# Interface edits in a minibinder against a DinB family protein

The target is a DinB family protein from Persicobacter, or possibly one domain of it.

Target sequence: MKALFEDIFQYHLQFNEMIGQQLKENNLLQGQEMQLYCHLLNAHQIWNARILHQAATPLHQLLDIDACFALNEQNHRETQEILAQRNLEQTIIYDNSTGDLFHHSLREILFHISNHHTHHRGQIAFMLRQQNVQPLPTDYIFYKRAQQSA

Starting 63-residue minibinder: MSARIRYLIDEIEEAIQDLKYEFEQKEKYPKMDDIEEWDFKFNVSFDLNKIEILLQELKAALS

This is the structural model for those sequences.
């Protein structure tokens, strides 16, 4: 189970990097695509902070692209450290912004983070097509196929 | 009816169902955290924009 999550979050690291490069190369840093890109990275950081009981950055609408690349790398390192040090069935207790208290297993939270990345990358891909930018393949199976070709 | 027109009509219908889903979720879970609230607002805007684009494509295909 941990090895699967390690591989899945490596996939998210690489595909977040690829999408960020597409936004930069096509000068799409001022629109909804960039807002959503910043959002998916900020949400990952907030979830990591909840797991680690650390201060999160505020939910931001926009970071510059270099800050987003740095955050993607930071989120990846923190998640891999969490995977190395913690039991997947560990209960994580956190509050939301309204003060309600929740508890979920680490496994459930990691799965939610992964789904959140995948959902929003699909939305970015749709918006790229509307800008006449061919989105790179985002499906996990294409990531696995590329590993076999190397 | 062409396959293109049928496709566009089906896509518009699906986008409307996605929009309805967003409001159903907001109604079911009215106290969202900041991430969930951001997601709701963005998804509604995204769905509305998608419907508008598909309608314009359908009009072009019928002209």

The site is mostly helical. A polar group of target residues (His39, His116, His119, His120 and Gln123) lies between two largely hydrophobic patches, one around Ile46 and Leu59, the other around Leu36, Phe126 and Met127. The binder engages it through helix 2 and the preceding loop.

All structures and binding effects are computed predictions, not measurements. Each variant is compared with the parent, the best design so far. Edited residues always belong to the binder.

## 1. Asp34 to Leu, Asn43 to Thr, Ile53 to Lys

In helix 2, Asp34 and Asn43 hydrogen-bond to target Ser97 and Gln123, respectively, and Ile53 rests against target Gln130. With these edits, the binder is predicted to bind less avidly. Leu34 reaches target Leu59, but Thr43 and Lys53 find no stable partner. The new hydrophobic contact probably cannot repay the lost hydrogen bonds.

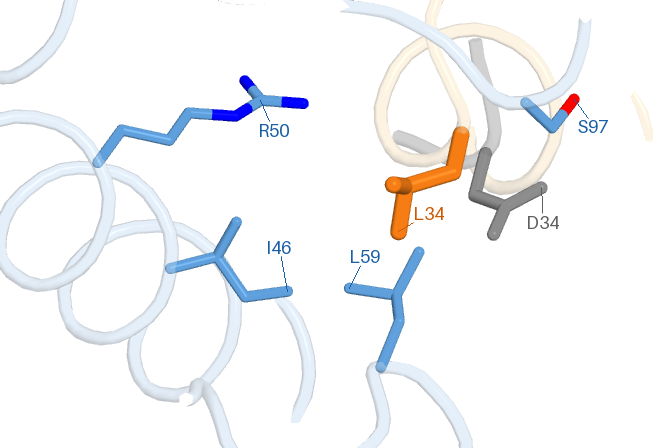
Asp34 (gray) to Leu (orange), with target Ile46, Arg50, Leu59 and Ser97 in blue. In every panel, a dashed line is a polar contact in that particular model; a bond that most other predictions lack is treated as absent in the text.

## 2. Asp39 to Leu, Ser45 to Val, Glu57 to Asp

Asp39 hydrogen-bonds to target His39, His116 and His120, while Ser45 and Glu57, further along helix 2, graze target Gln32 and Gln130. Predicted binding is far looser, and no reliable complex emerges. Leucine cannot hydrogen-bond to the histidines, a plausible cause.

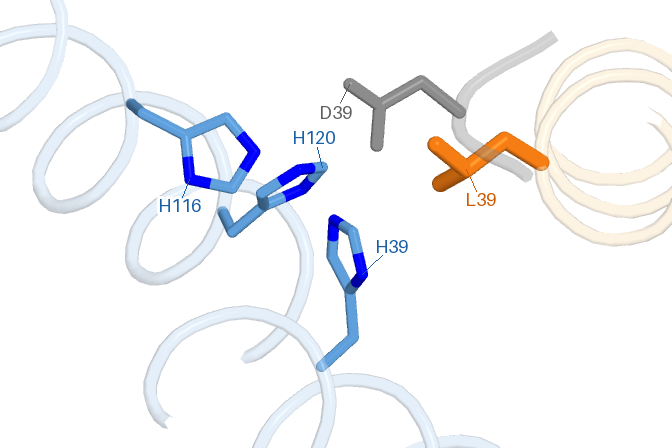
Asp39 to Leu, with target His39, His116 and His120.

## 3. Tyr7 to Gly, Glu22 to Asp, Glu52 to Gly

Tyr7 and Glu22 in helix 1 and Glu52 in helix 2 make no lasting target contact. Against the parent, this variant roughly ties on predicted affinity and is not kept. The replacements also stay off the interface, which likely explains the tie.

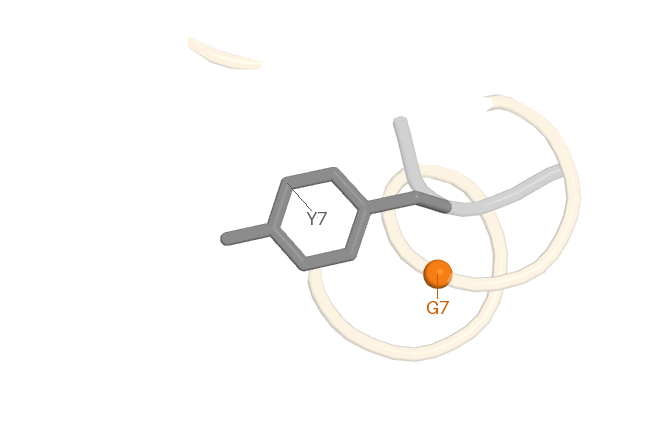
Tyr7 to Gly, with no target residue near enough to draw.

## 4. Ile35 to Val, Trp38 to Tyr, Phe46 to Asn

Along helix 2, Ile35 touches target Ala43, Ile46 and Leu59; Trp38 touches target Gln35, Leu36, His39 and Leu59; and Phe46 touches target Gln123 and Phe126. The edited binder is expected to bind far less avidly and cannot be placed with confidence. All three side chains shrink, probably burying less hydrophobic surface.

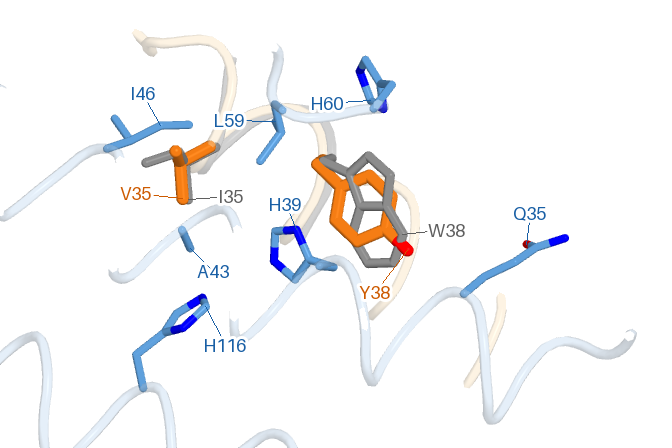
Ile35 to Val and Trp38 to Tyr, with target His39, Ala43, Ile46 and Leu59.

## 5. Tyr29 to Asn, Phe42 to Met, Leu48 to Ile

Phe42 lies against target Leu36, Gln123 and Met127, whereas Tyr29 (loop) and Leu48 (helix 2) lack stable partners. Modelled binding is tighter, and this variant becomes the parent. Met42 meets target Gln35, Leu36 and His39, and binder Trp38 exchanges some packing for a hydrogen bond to target His60. This rearrangement may help, although no edit is isolated.

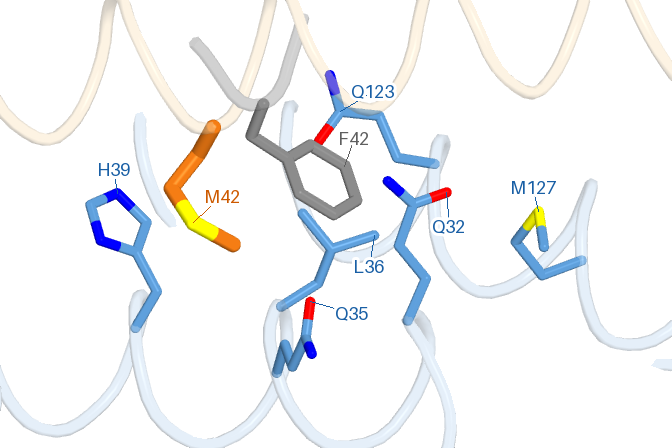
Phe42 to Met, with target Gln35, Leu36, His39, Gln123 and Met127.

## 6. Ile35 to Val, Phe46 to Met, Lys50 to Leu, Glu57 to Asp

Ile35 now touches target Ile46, Trp47 and Arg50. Phe46 and Lys50 share target Phe126, and Glu57 brushes target Gln130. The variant loses heavily on predicted affinity and has no dependable bound structure. Altering both hydrophobic patches together may cost too much packing.

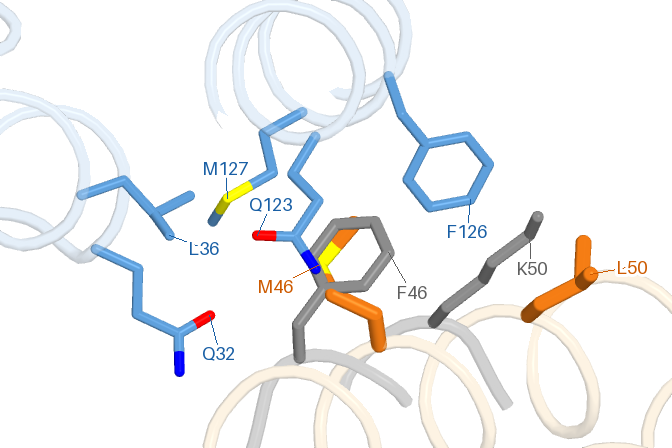
Phe46 to Met and Lys50 to Leu, with target Gln123, Phe126 and Met127.

## 7. Glu22 to Asp, Phe23 to Leu, Glu36 to Ala

Glu22 and Phe23 (helix 1) and Glu36 (helix 2) have no persistent target partners. With these edits, the binder is predicted to bind much as before, and the parent stays. The replacements add no contacts, and binder Asp34 loses its hydrogen bond to target Ser97, which therefore seems dispensable.

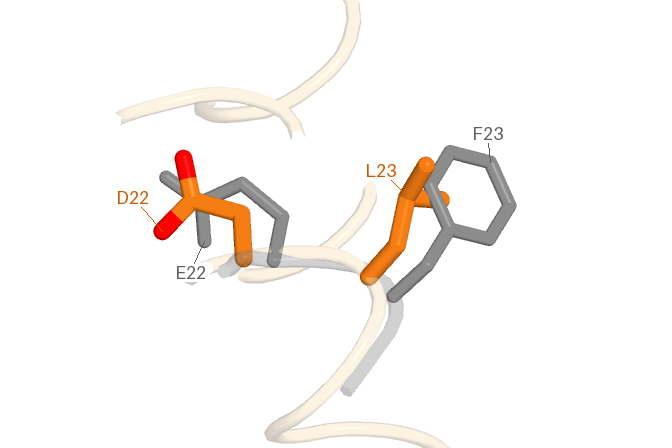
Glu22 to Asp and Phe23 to Leu, with no target residue near enough to draw.

## 8. Asp33 to Thr, Asp39 to Thr, Lys50 to Val

Loop residue Asp33 forms a salt bridge with target Arg50, Asp39 bonds to the target histidines, and Lys50 touches target Phe126. Computed binding is looser. Thr33 hydrogen-bonds to target Arg50, Thr39 misses target His120, and Val50 retains the packing. Neutral hydroxyls are probably poor substitutes for these carboxylates.

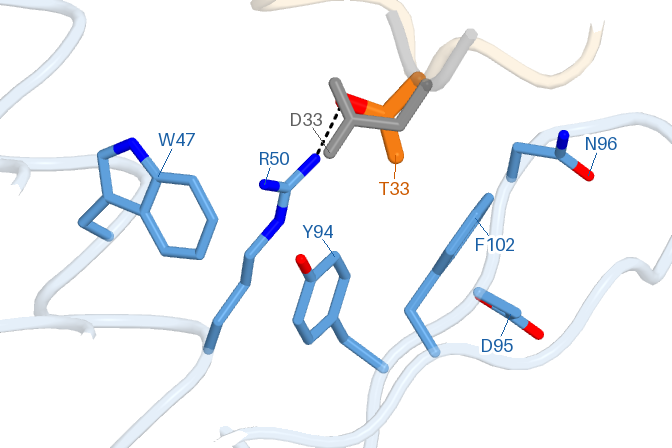
Asp33 to Thr, with target Arg50, Tyr94, Asn96 and Phe102.

## 9. Asn43 to His, Asn49 to Ile, Lys50 to Met

Asn43 hydrogen-bonds to target His119 and Gln123, and Asn49 to target Gln32, while Lys50 leans on target Phe126. Against the parent, predicted affinity falls sharply, leaving the binder's placement uncertain. A bulkier histidine may fit poorly in the polar centre.

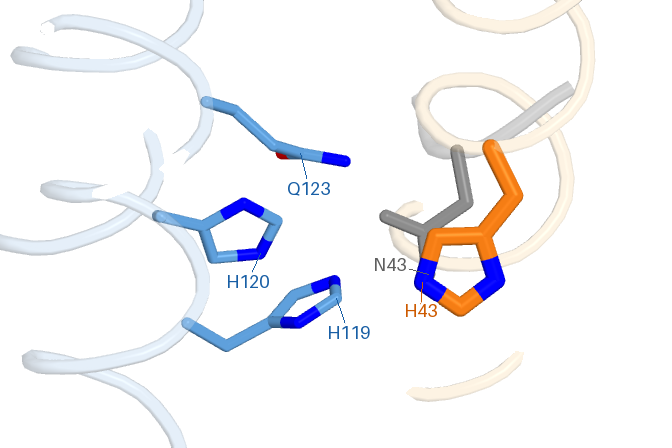
Asn43 to His, with target His119, His120 and Gln123.

## 10. Asp33 to His, Met42 to Ile, Phe46 to Thr

Asp33 pairs with target Arg50, Met42 sits by target Leu36, and Phe46 contacts target Phe126 and Met127, among others. This binder is expected to bind far less avidly, and its contacts cannot be assigned. Losing both a salt bridge and an aromatic ring is a likely cause.

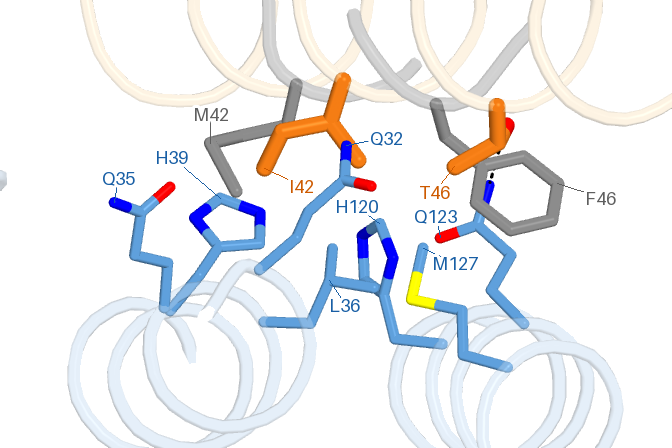
Phe46 to Thr and Met42 to Ile, with target Leu36, His39, Gln123 and Met127.

## 11. Glu36 to Ala, Met42 to Phe, Asn49 to Asp

Glu36 has no stable partner, Met42 touches target Gln35, Leu36 and His39, and Asn49 bonds to target Gln32. Predicted binding is tighter, and all three edits carry forward. Phe42 meets target Leu36 and Gln123, binder Ile35 regains target Ala43 and Leu59, and Ala36 and Asp49 make no lasting contact. Since the opposite exchange at position 42 also accompanies a gain in variant 5, phenylalanine alone is an unlikely explanation.

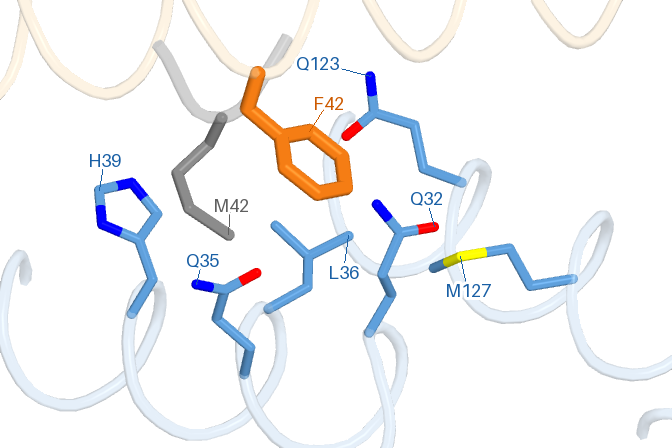
Met42 to Phe, with target Gln35, Leu36, His39 and Gln123.

## 12. Lys31 to His, Asp33 to Gln, Ile35 to Met, Phe46 to Tyr

From the loop, Lys31 and Asp33 form salt bridges with target Asp100 and Arg50, while Ile35 and Phe46 occupy the hydrophobic patches. The variant loses by a wide margin on computed affinity. Met35 and Tyr46 keep most contacts, but His31 disengages and Gln33 turns to target Ser97. Losing both salt bridges probably contributes.

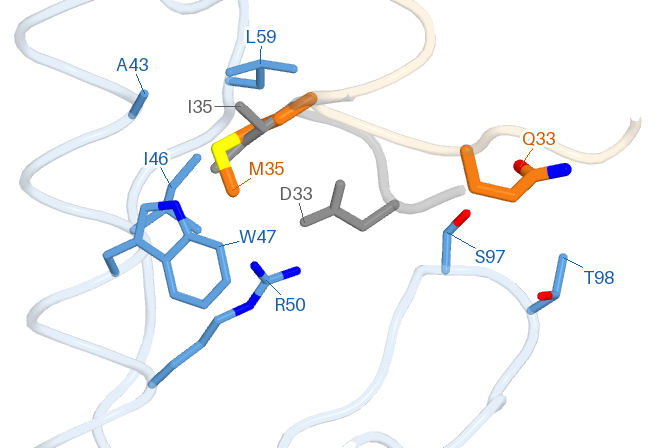
Ile35 to Met and Asp33 to Gln, with target Ile46, Trp47, Arg50 and Ser97.

## 13. Tyr21 to Lys, Phe42 to Trp, Ser45 to Pro, Gln56 to Lys

Of these residues, only Phe42 consistently touches the target, at Leu36 and Gln123. With these edits, the binder is predicted to bind more avidly and becomes the parent. Trp42 spans target Gln32, Gln35 and Leu36 and hydrogen-bonds to target Gln123. The indole's broad face and NH donor plausibly suit this partly polar surface, though the other edits could act indirectly.

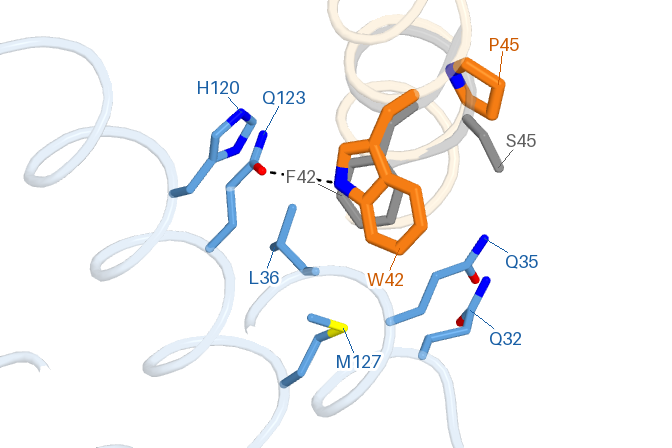
Phe42 to Trp and Ser45 to Pro, with target Gln32, Gln35, Leu36 and Gln123.

## 14. Lys31 to His, Asp39 to Ser, Asn43 to Asp, Lys50 to Arg

Lys31 pairs with target Asp100, Asp39 and Asn43 bond to the polar centre, and Lys50 touches target Phe126. Modelled binding is looser. Asp43 and Arg50 preserve the binder's contacts, but His31 lacks the salt bridge and Ser39 misses target His39. These polar losses are the likeliest cause.

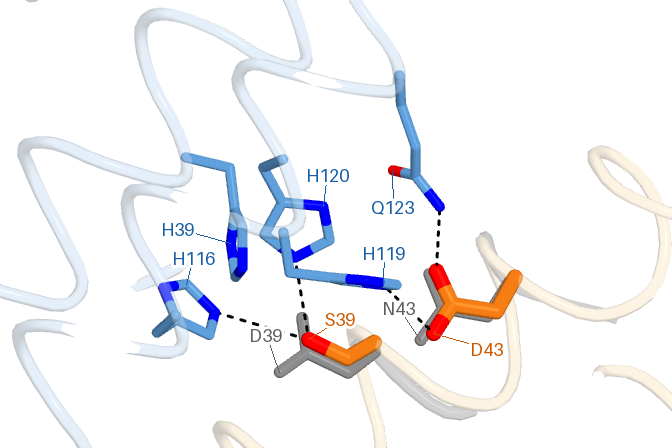
Asn43 to Asp and Asp39 to Ser, with target His39, His116, His119, His120 and Gln123.

## 15. Ile35 to Met, Ile53 to Leu, Leu54 to Phe, Glu57 to Asp

Ile35 contacts target Ala43, Ile46, Trp47 and Leu59. Ile53 and Leu54 meet target Phe126, and Glu57 skims target Gln130. The variant falls far behind the parent on predicted affinity. The hydrophobic replacements keep the same partners, so their contacts do not explain the drop, although binder Met32 loses its backbone hydrogen bond to target Asn96.

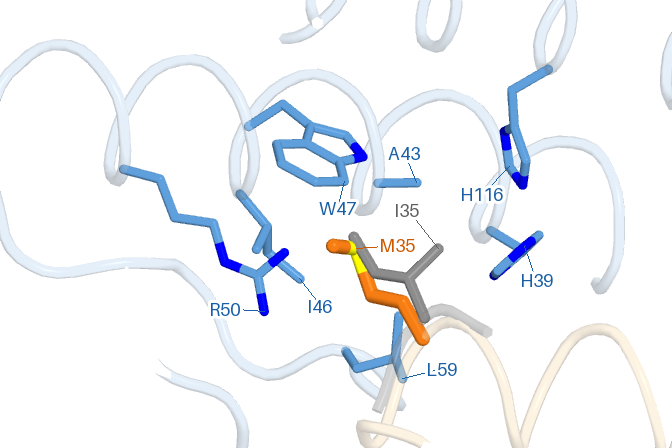
Ile35 to Met, with target Ala43, Ile46, Trp47 and Leu59.

## 16. Ile35 to Leu, Trp42 to His, Ile53 to Lys, Glu57 to Val

Ile35 occupies its hydrophobic patch, Trp42 covers target Gln32, Gln35 and Leu36, Ile53 touches target Phe126 and Gln130, and Glu57 grazes the latter. This binder is expected to bind far less avidly. Leu35 keeps its partners, but His42 loses target Gln32 and Gln35, and Lys53 leaves target Phe126. Reduced packing may contribute, as may the lost bond between binder Asn43 and target His119.

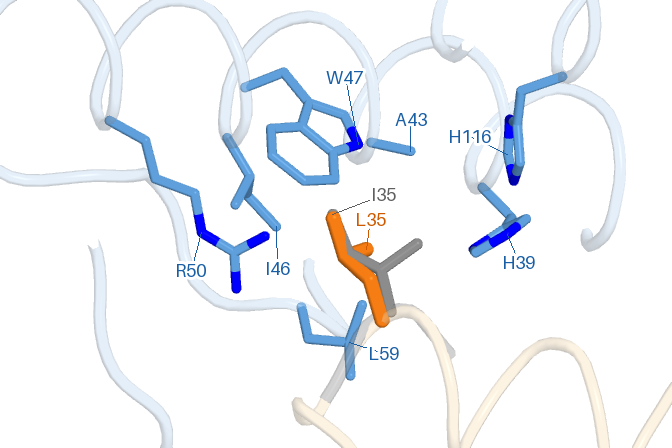
Ile35 to Leu, with target Ala43, Ile46, Trp47 and Leu59.

## Final design and target preferences

Variant 13 is the best overall, with a confidently modelled interface and far better predicted binding than the start. Its net edits are Tyr21 to Lys, Tyr29 to Asn, Glu36 to Ala, Phe42 to Trp, Ser45 to Pro, Leu48 to Ile, Asn49 to Asp and Gln56 to Lys.

Final sequence: MSARIRYLIDEIEEAIQDLKKEFEQKEKNPKMDDIAEWDFKWNVPFDIDKIEILLKELKAALS

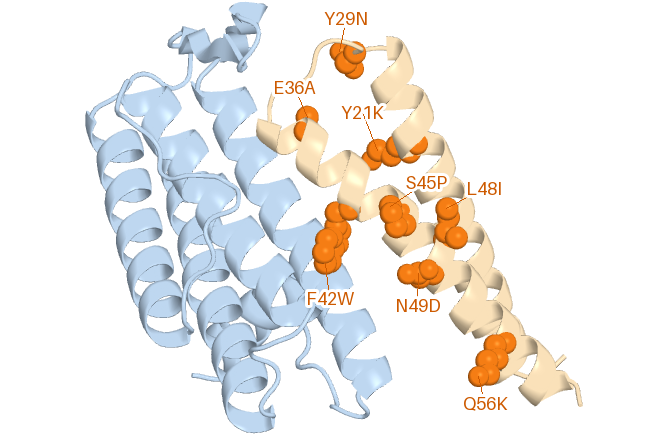
The final complex, with the target pale blue, the binder pale orange and changed side chains as orange spheres.

Because every variant combines edits, preferences at single positions remain inferences. At the polar centre, the predictions favor short hydrogen-bonding side chains: binder Asp39 for target His39, His116 and His120, and binder Asn43 for target His119 and Gln123. In the loop they favor complementary charges, with binder Lys31 and Asp33 facing target Asp100 and Arg50.

For packing, they favor the binder's branched Ile35 against target Ile46 and Leu59, and its large aromatics Trp38, Trp42 and Phe46 along helix 2. Binder Lys50, Ile53 and Leu54 supply aliphatic surface around target Phe126.

The predictions discourage neutralizing the loop charges, making position 39 hydrophobic or broadly shrinking the packing residues. Even conservative replacements of binder Ile35 or Phe46 appear only in variants with far weaker predicted binding.